The target is the HAD-like domain of CbbY, a plasmid-encoded haloacid dehalogenase-like hydrolase from Pseudomonadota. The site considered here is a largely helical surface with adjoining loops, where charged, polar and hydrophobic side chains lie close together.

Target sequence: MMTRVAALIFDVDGTLAETEEAHRYAFNRAFSESGLNWTWNQAIYRQLLKVSGGKERILAFAPDASPELVAGLHSRKNQIYSKMVASGQVSFRPGIESLISSARAQGLKLAIATTATRANVEALLGARKAFFHTIACAEDVRKKKPDPEVYALVLKRLDLTADKCLVLEDSPNGLTAATALGLKVIVTPSLYTRGQDFSAAAAVLPDLGGVTLAQLIDLKG

Starting minibinder, 90 residues: MSEENYSPSFYVEEIFKFMKKFAESGELPSFPEYMRGEKILFKLQERAKEEGNEELIEIIKELMQYLYKEDPKKLVELLQSEEVRKLVEN

This is the structural model for those sequences.
């Protein structure tokens, strides 16, 4: 009987896809188009990700950049990123599509709890957005992870208690947000969150490749 | 050893073979294909730095610009230039 888990709740960035790599590429392309000899490799970008916000990351890298240059680069990066996502160039991480298909076949509700914008989430999901009972995005909440608000909203919309849900996350902030409400979390660290503290997770897996829904439900405990 | 440690000429050949397909067909690489190209260029840059090849380091900056501008034709043209070949063969 599958009543112990009635819903899967997905984070987006780093969990469904390595979207920060797409952002990093889009930044580098914006820099190149603007005639700047700036290249953010993964090591540089990992450090910049400690700063919240794309404009703030440009300023952290180039403190002397004018506000006009920063705004232009950030706007262009968003245009490039949106085009990449809309054209299907950003692939789901291993096992995500298979897990979504298995959960649907077994009648589980699917939900998203993310700090990403609705436009970016829906572009990434494409036709798959119809598979989700609810999608809670940046526009739906006032506080970002690690505040639990986005997960609380999802639980309310699903009309489910935390013990009936399993969360998939990649980050310590997302883990903290979900566990504050008693949600069990399987963490699949992303490229940029590897090596961080996930001790509160029910399990930590490198990705979901070859992992079945039944195995995830067992790991929930 | 977890990574390959090849000569600069090897990586020039790898990125050339990889990008030539797109330069000849007129097709643009997909995002994952650009990321593979980026990885090869970062490896080339690492090797150029280890060898102290300052001229190659500077040309790699231009190669990266053509990659990010999605211009495989110009990237391939520069890779085929006598300037680049002299720098990796000498």
């Amino acid at each position: 009987m599958m009543t112990r888990v009635a819903a899967l709740i997905f984070d987006v960035d780093g969990t469904l896809a390595e979207t920060e790599e797409a952002h990093r590429y889009a930044f580098n392309r914006a820099f190149s188009e603007s005639g700047l000899n700036w290249t953010w490799n993964q090591a540089i970008y990992r450090q910049l990700l400690k700063v919240s916000g794309g404009k703030e990351r440009i300023l952290a890298f180039a403190p002397d950049a004018s506000p006009e240059l920063v705004a232009g680069l950030h706007s262009r990066k968003n245009q490039i990123y949106s085009k990449m996502v809309a054209s299907g160039q950003v692939s789901f991480r291993p096992g995500i599509e298979s897990l979504i298909s298995s959960a649907r076949a077994q009648g589980l509700k699917l939900a998203i709890a993310t700090t990403a914008t609705r436009a970016n989430v829906e572009a990434l999901l494409g036709a798959r957005k119809a598979f989700f009972h609810t999608i809670a995005c940046a526009e739906d909440v006032r506080k970002k992870k690690p505040d639990p608000e986005v997960y609380a909203l999802v639980l309310k919309r699903l009309d489910l208690t935390a013990d009936k849900c399993l969360v998939l996350e990649d980050s310590p902030n997302g883990l903290t947000a979900a566990t504050a409400l008693g949600l069990k979390v399987i963490v699949t660290p992303s490229l940029y969150t590897r090596g961080q503290d996930f001790s509160a997770a029910a399990a930590v897996l490198p990705d979901l490749g070859g992992v079945t829904l039944a195995q995830l439900i067992d790991l929930k405990g | 050893m977890s990574e390959e440690n090849y000569s600069p000429s090897f990586y020039v050949e790898e990125i050339f073979k990889f990008m030539k397909k797109f330069a000849e067909s007129g097709e643009l690489p997909s995002f994952p294909e650009y990321m593979r190209g980026e990885k090869i260029l970062f490896k080339l840059q690492e090797r150029a730095k280890e060898e102290g090849n300052e001229e190659l380091i500077e040309i790699i900056k231009e190669l990266m610009q053509y990659l990010y501008k999605e211009d495989p034709k110009k990237l391939v043209e520069l890779l085929q230039s006598e300037e680049v070949r002299k720098l990796v063969e000498n």

All structures and binding outcomes here come from computed models of the complex, not from measurements.

Round 1 makes K69T in the binder's third helix. Lys69 has no assignable partner, because the starting design cannot be placed reliably on the target. The model says the mutation weakens binding. Placement remains uncertain, so contacts offer no explanation, and the start remains the running best.

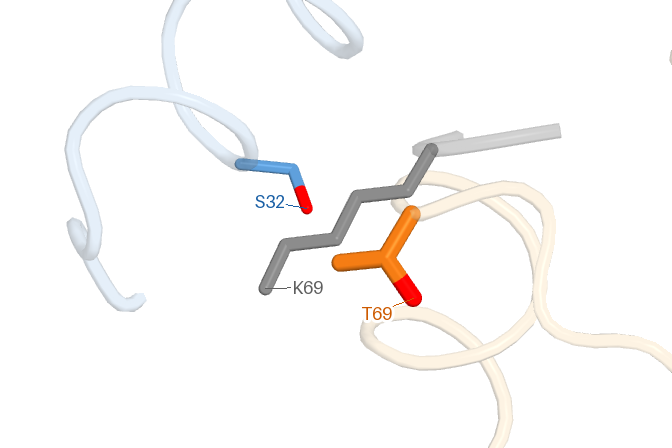
K69T near target Ser32, with the old side chain gray, the new one orange and target residues blue. Dashes in these pictures mark polar contacts in a single prediction; the text follows the consensus of the predictions, so the two can differ.

Round 2 combines F42L in helix 2 with Q65M in helix 3, again without known contacts to lose. The binding outlook is likely neutral. Binder Leu42 only grazes target Gln42, and binder Met65 brushes target Asn37 and Thr39, perhaps too lightly to matter. Neither is kept.

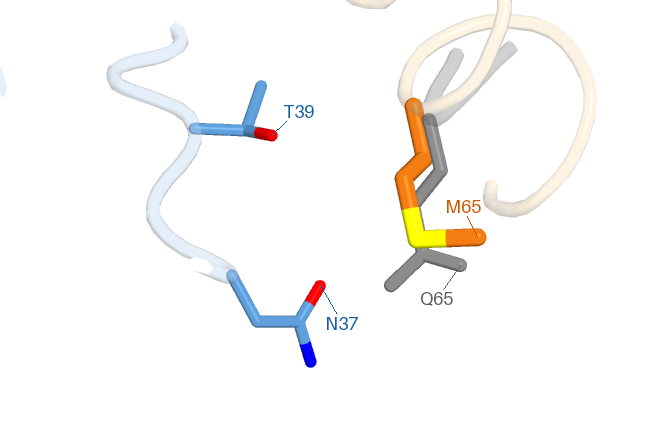
Q65M with target Asn37 and Thr39, the old binder laid onto the new pose.

Round 3 introduces M35L in helix 2, where the methionine likewise has no defined partner. The variant is predicted to bind far better and becomes the running best. The binder now has a definite placement, yet its Leu35 only skims target Glu21 and Arg24. The benefit may be indirect, with the less flexible leucine steadying helix 2.

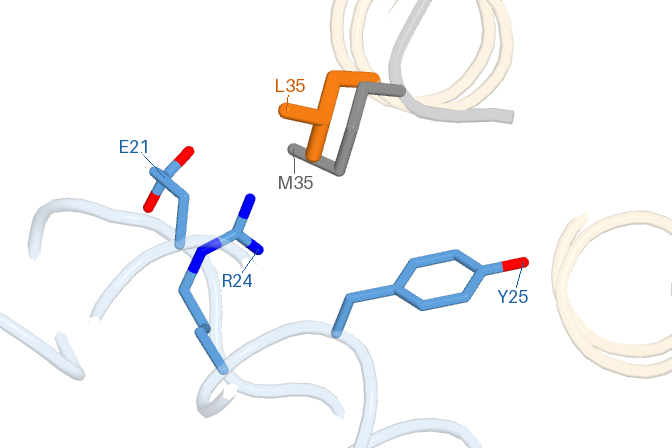
M35L with target Glu21, Arg24 and Tyr25.

Round 4 pairs E38A with Y68K. Binder Glu38, in helix 2, forms a salt bridge with target Arg24 and a hydrogen bond with target Asn28. Binder Tyr68, in helix 3, lies against target Tyr25, Asn28, Arg29 and Thr39, hydrogen-bonding to Asn28 and the Arg29 backbone. So altered, the binder is expected to bind much less readily, and the pair is dropped. No reliable placement survives. Alanine cannot form the bridge, and lysine replaces a ring with positive charge near arginines, so either could be responsible.

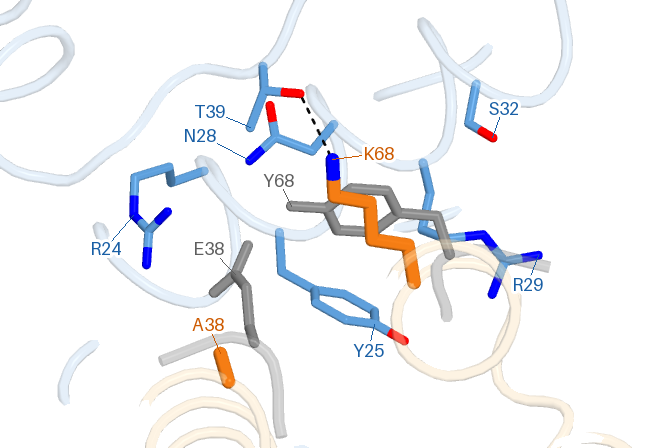
Y68K and E38A with target Arg24, Tyr25, Asn28, Arg29 and Thr39.

Round 5 tries K69L, replacing a lysine that now just reaches target Ser32. The model indicates a stronger interface, and the mutation joins M35L in the running best. Binder Leu69 rests against target Ser32 and Glu33, probably using their side-chain carbons as a packing surface. Binder Glu38 loses its hydrogen bond to target Asn28, apparently an affordable cost.

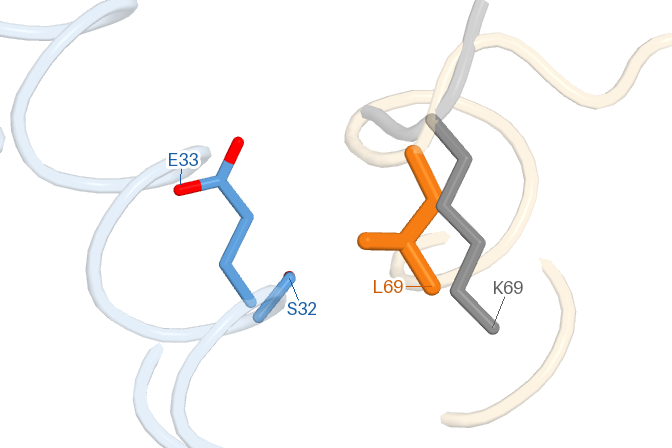
K69L with target Ser32 and Glu33.

Round 6 makes F31W and Y68T. Binder Phe31, in helix 2, nestles among target Glu21, Ala22, Tyr25, Met84 and Gln89, while binder Tyr68 covers the patch around target Asn28. The predicted outlook is strongly negative, and the complex becomes ill-defined. Tryptophan may be too bulky or threonine too small, but their effects cannot be separated. Both are discarded.

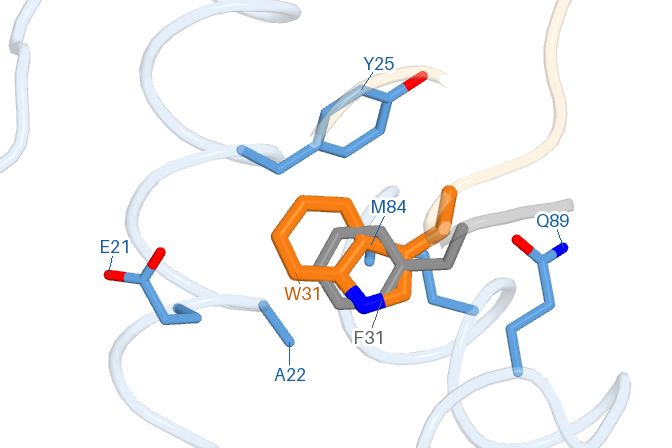
F31W with target Glu21, Ala22, Tyr25, Met84 and Gln89.

Round 7 combines Q65E and L69F. Binder Gln65 hydrogen-bonds to the backbone of target Leu36, and binder Leu69 meets target Ser32 and Glu33. This variant is computed to bind far worse and is set aside. Its position on the target is unresolved. Glutamate lacks glutamine's hydrogen-bond donor, and a rigid ring may not fit where leucine does.

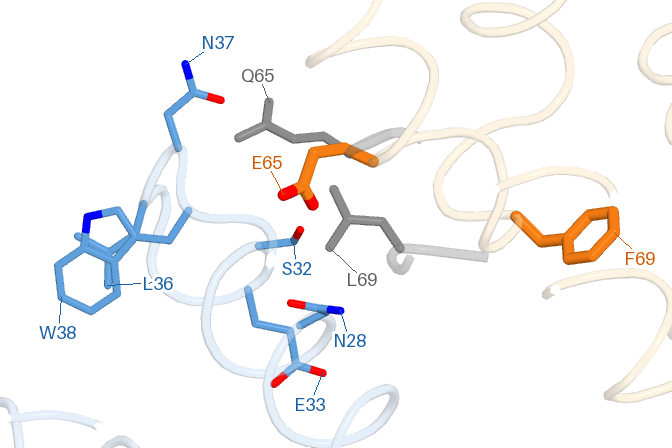
L69F and Q65E with target Ser32, Glu33 and Leu36, the variant laid onto the earlier pose.

Round 8 makes L69V alone, shortening the side chain that spans target Ser32 and Glu33. The binder is now expected to bind less readily, so leucine stays. Valine keeps only the serine contact, and binder Gln65 loses its bond to the target backbone. Leucine's reach seems useful, and a β-branched residue may also suit the helix less well.

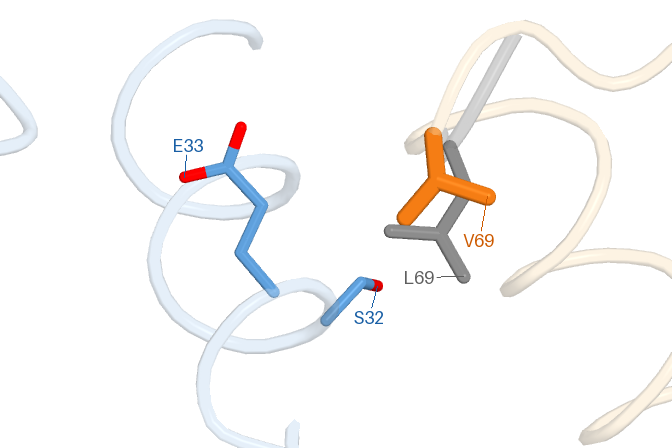
L69V with target Ser32 and Glu33.

Round 9 applies E38Y to the glutamate paired with target Arg24. The model says this greatly weakens the interface, and the glutamate is retained. The variant finds no dependable docking position. A bulky, neutral ring cannot replace a salt bridge, which suggests that the charge pair helps to locate helix 2.

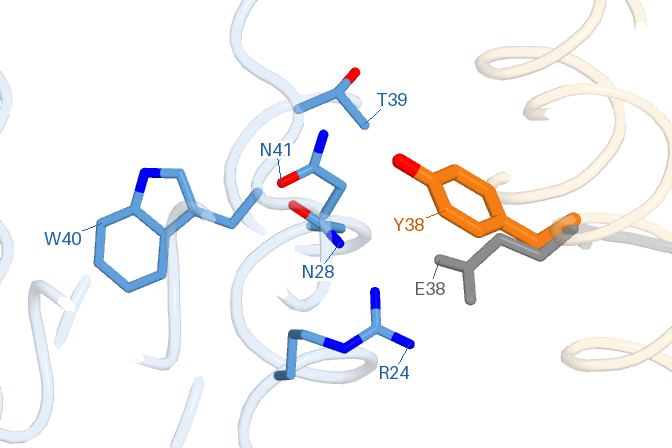
E38Y with target Arg24, Asn28 and Trp40, the variant laid onto the earlier pose.

Round 10 makes S30V in a binder loop, where the serine lightly touches target Gln89. The outlook for binding is likely unchanged. Valine makes equally faint contact, as might be expected at the rim of an interface. Binder Lys61 loses its packing against target Asn37, and binder Gln65 its bond to target Leu36, with little apparent cost. The running best stands.

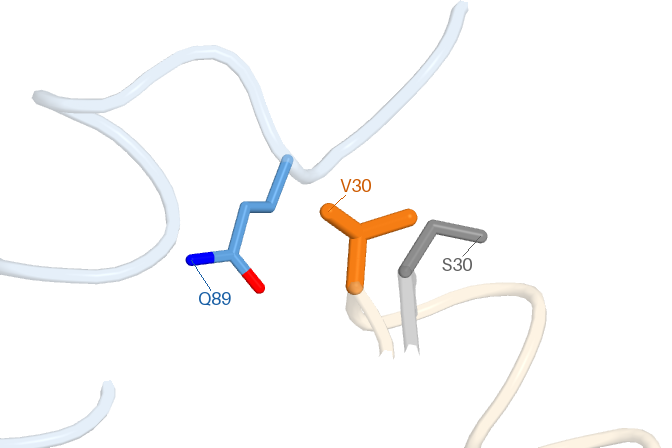
S30V with target Gln89.

Round 11 tests E70V in the loop after helix 3, where binder Glu70 lies along target Arg29 and forms a salt bridge with it. The variant is predicted to bind far worse and is not kept. Valine scarcely reaches the arginine, and the contacts of binder Lys61 and Gln65 disappear again. Since those two losses are tolerated with S30V, the broken arginine pairing is the likelier cause.

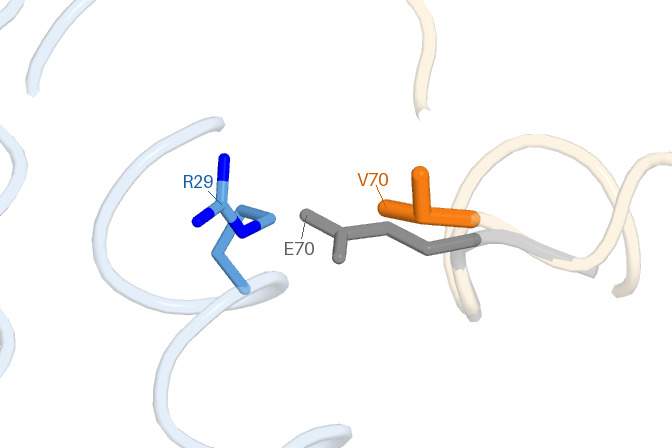
E70V with target Arg29, the old binder laid onto the new pose.

Round 12 makes F18L in helix 1, where binder Phe18 has no consistent contact with the target. The binder is expected to bind much as before. Leucine also stays clear of the interface, which probably explains the tolerance, although binder Lys61 again parts from target Asn37. The mutation is not carried forward.

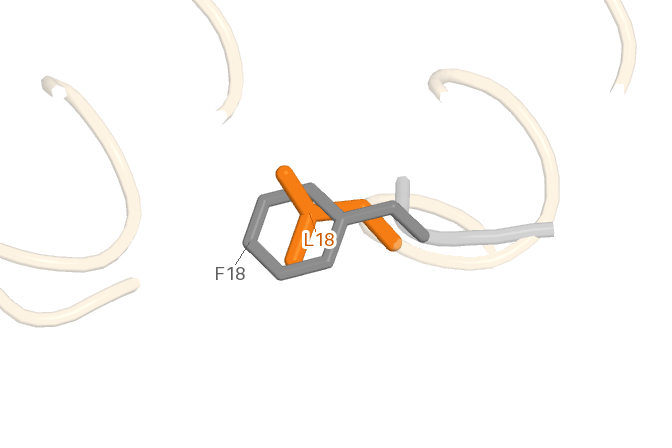
F18L, with no target residue close enough to be drawn.

Round 13 combines E38D and E70K, altering the partners of target Arg24 and Arg29 respectively. The modelled interface is much weaker, and both glutamates stay. Binder Asp38 preserves its salt bridge but sits near the like charge of target Glu21. Binder Lys70 still lies against target Arg29, now positive against positive, and binder Lys61 loses its packing. Either repulsion could contribute.

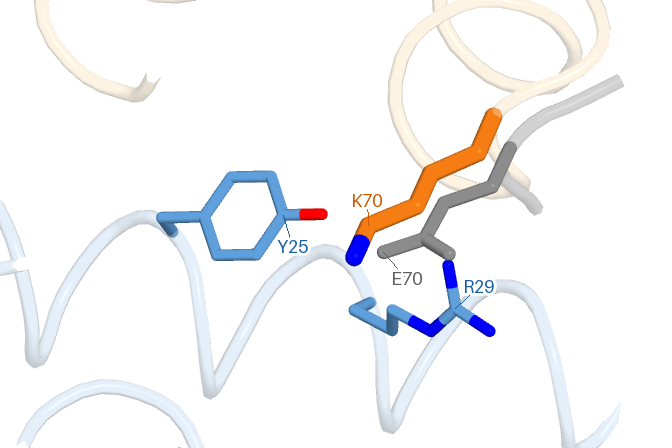
E70K with target Tyr25 and Arg29.

Round 14 makes F31M, replacing the ring seated among target Glu21, Ala22, Tyr25, Met84 and Gln89. The predicted effect on binding is negative, so phenylalanine remains. Methionine touches target Ala22, Met84, Gln89 and Val90 but gives up Glu21 and Tyr25. Hydrophobicity alone seems insufficient, as a flat ring of phenylalanine's size probably fills this patch better than a flexible chain.

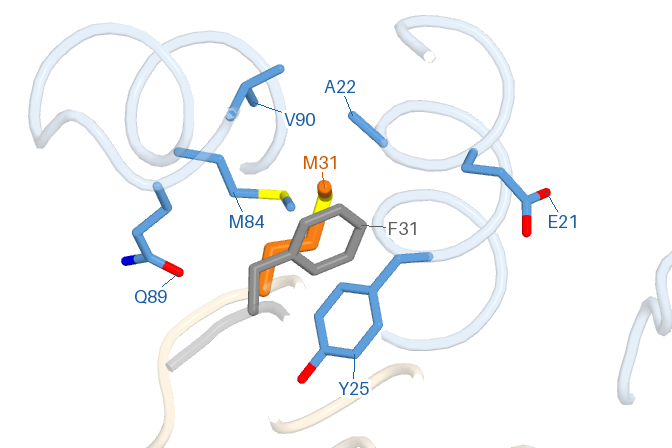
F31M with target Glu21, Ala22, Tyr25, Met84, Gln89 and Val90.

Round 15 pairs E38Y with F42L. Binder Glu38 bridges to target Arg24, and binder Phe42 leans on target Thr39 and Asn41. The variant is computed to bind far worse and is dropped. No trustworthy arrangement emerges. Because E38Y does the same alone, the round says little about position 42.

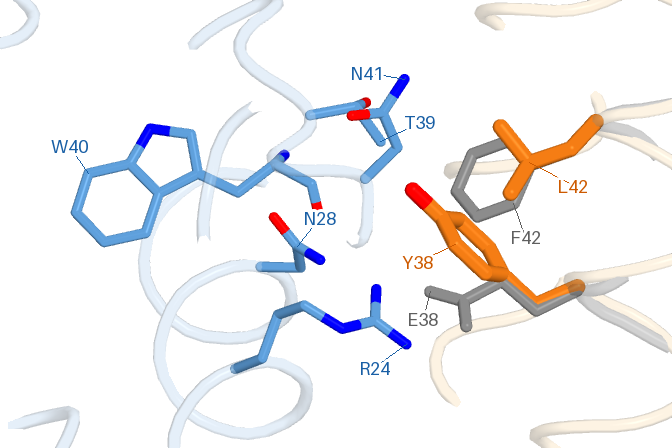
E38Y and F42L with target Arg24, Thr39 and Asn41, the variant laid onto the earlier pose.

Round 16 makes F31Q and L69P, replacing the ring beside target Tyr25 and Met84 and the leucine against target Ser32 and Glu33. The binder is expected to bind far less readily, and neither mutation is kept. Its contacts can no longer be assigned. Glutamine brings a polar amide to a partly hydrophobic patch, and proline may distort helix 3, so both are plausible causes.

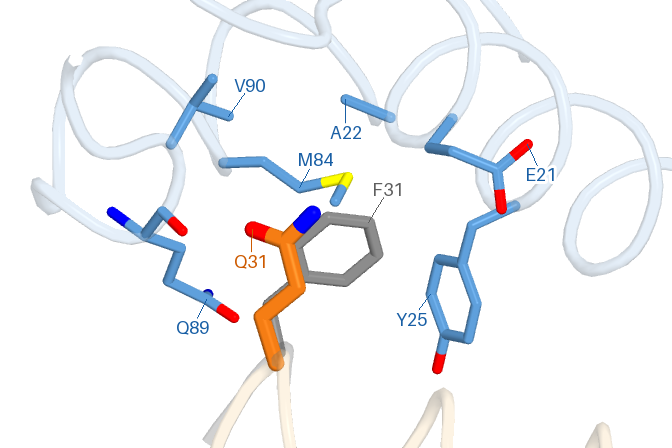
F31Q with target Ala22, Tyr25 and Met84, the variant laid onto the earlier pose.

Round 17 combines M64L and Q65K in helix 3. Binder Met64 grazes target Thr39, and binder Gln65 bonds to the backbone of target Leu36. The model says the pair strengthens the interface, making this the running best. Binder Leu64 still only grazes target Thr39, and binder Lys65 just reaches target Ser32. Elsewhere, binder Leu67 gains a backbone hydrogen bond with target Tyr25, while binder Lys61 leaves target Asn37. The helix may settle slightly differently, though neither mutation can be credited alone.

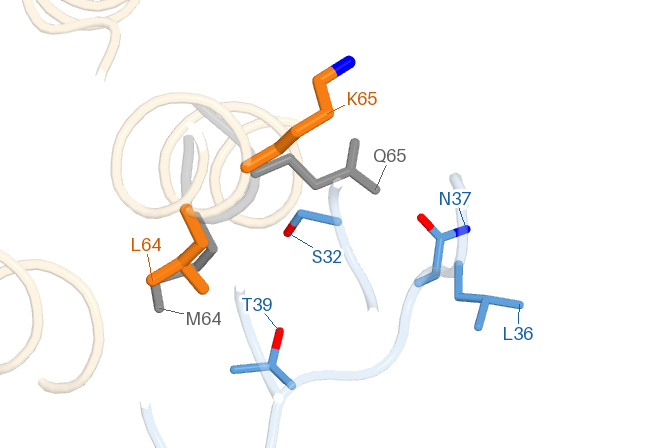
Q65K and M64L with target Ser32, Leu36, Asn37 and Thr39.

The best design overall carries M35L, M64L, Q65K and K69L. Its interface is confidently modelled, and it is predicted to bind far better than the start.

Final sequence: MSEENYSPSFYVEEIFKFMKKFAESGELPSFPEYLRGEKILFKLQERAKEEGNEELIEIIKELLKYLYLEDPKKLVELLQSEEVRKLVEN

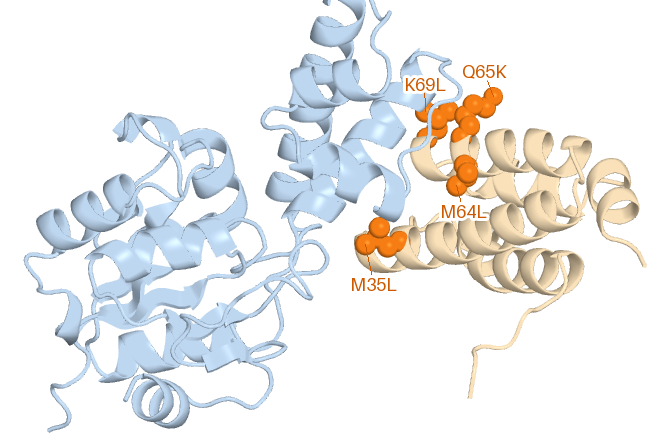
The final complex, target pale blue and binder pale orange, with side chains that differ from the start as orange spheres.

Against this target, the predictions favor aromatic packing supported by two salt bridges. Binder Phe31, Tyr34 and Tyr68 gather around target Tyr25, and binder Phe42 covers target Thr39 and Asn41, although of these rings only Phe31 is tested alone. Glutamates at binder positions 38 and 70 answer target Arg24 and Arg29. Binder Leu69 has the reach for target Ser32 and Glu33, and binder Leu67 adds a backbone hydrogen bond. Leucine at binder position 35 and the Leu64–Lys65 pair are also favored, despite little direct contact. The predictions argue against removing or reversing either acidic charge, trading the rings at 31 and 68 for flexible or small polar side chains, and shortening Leu69.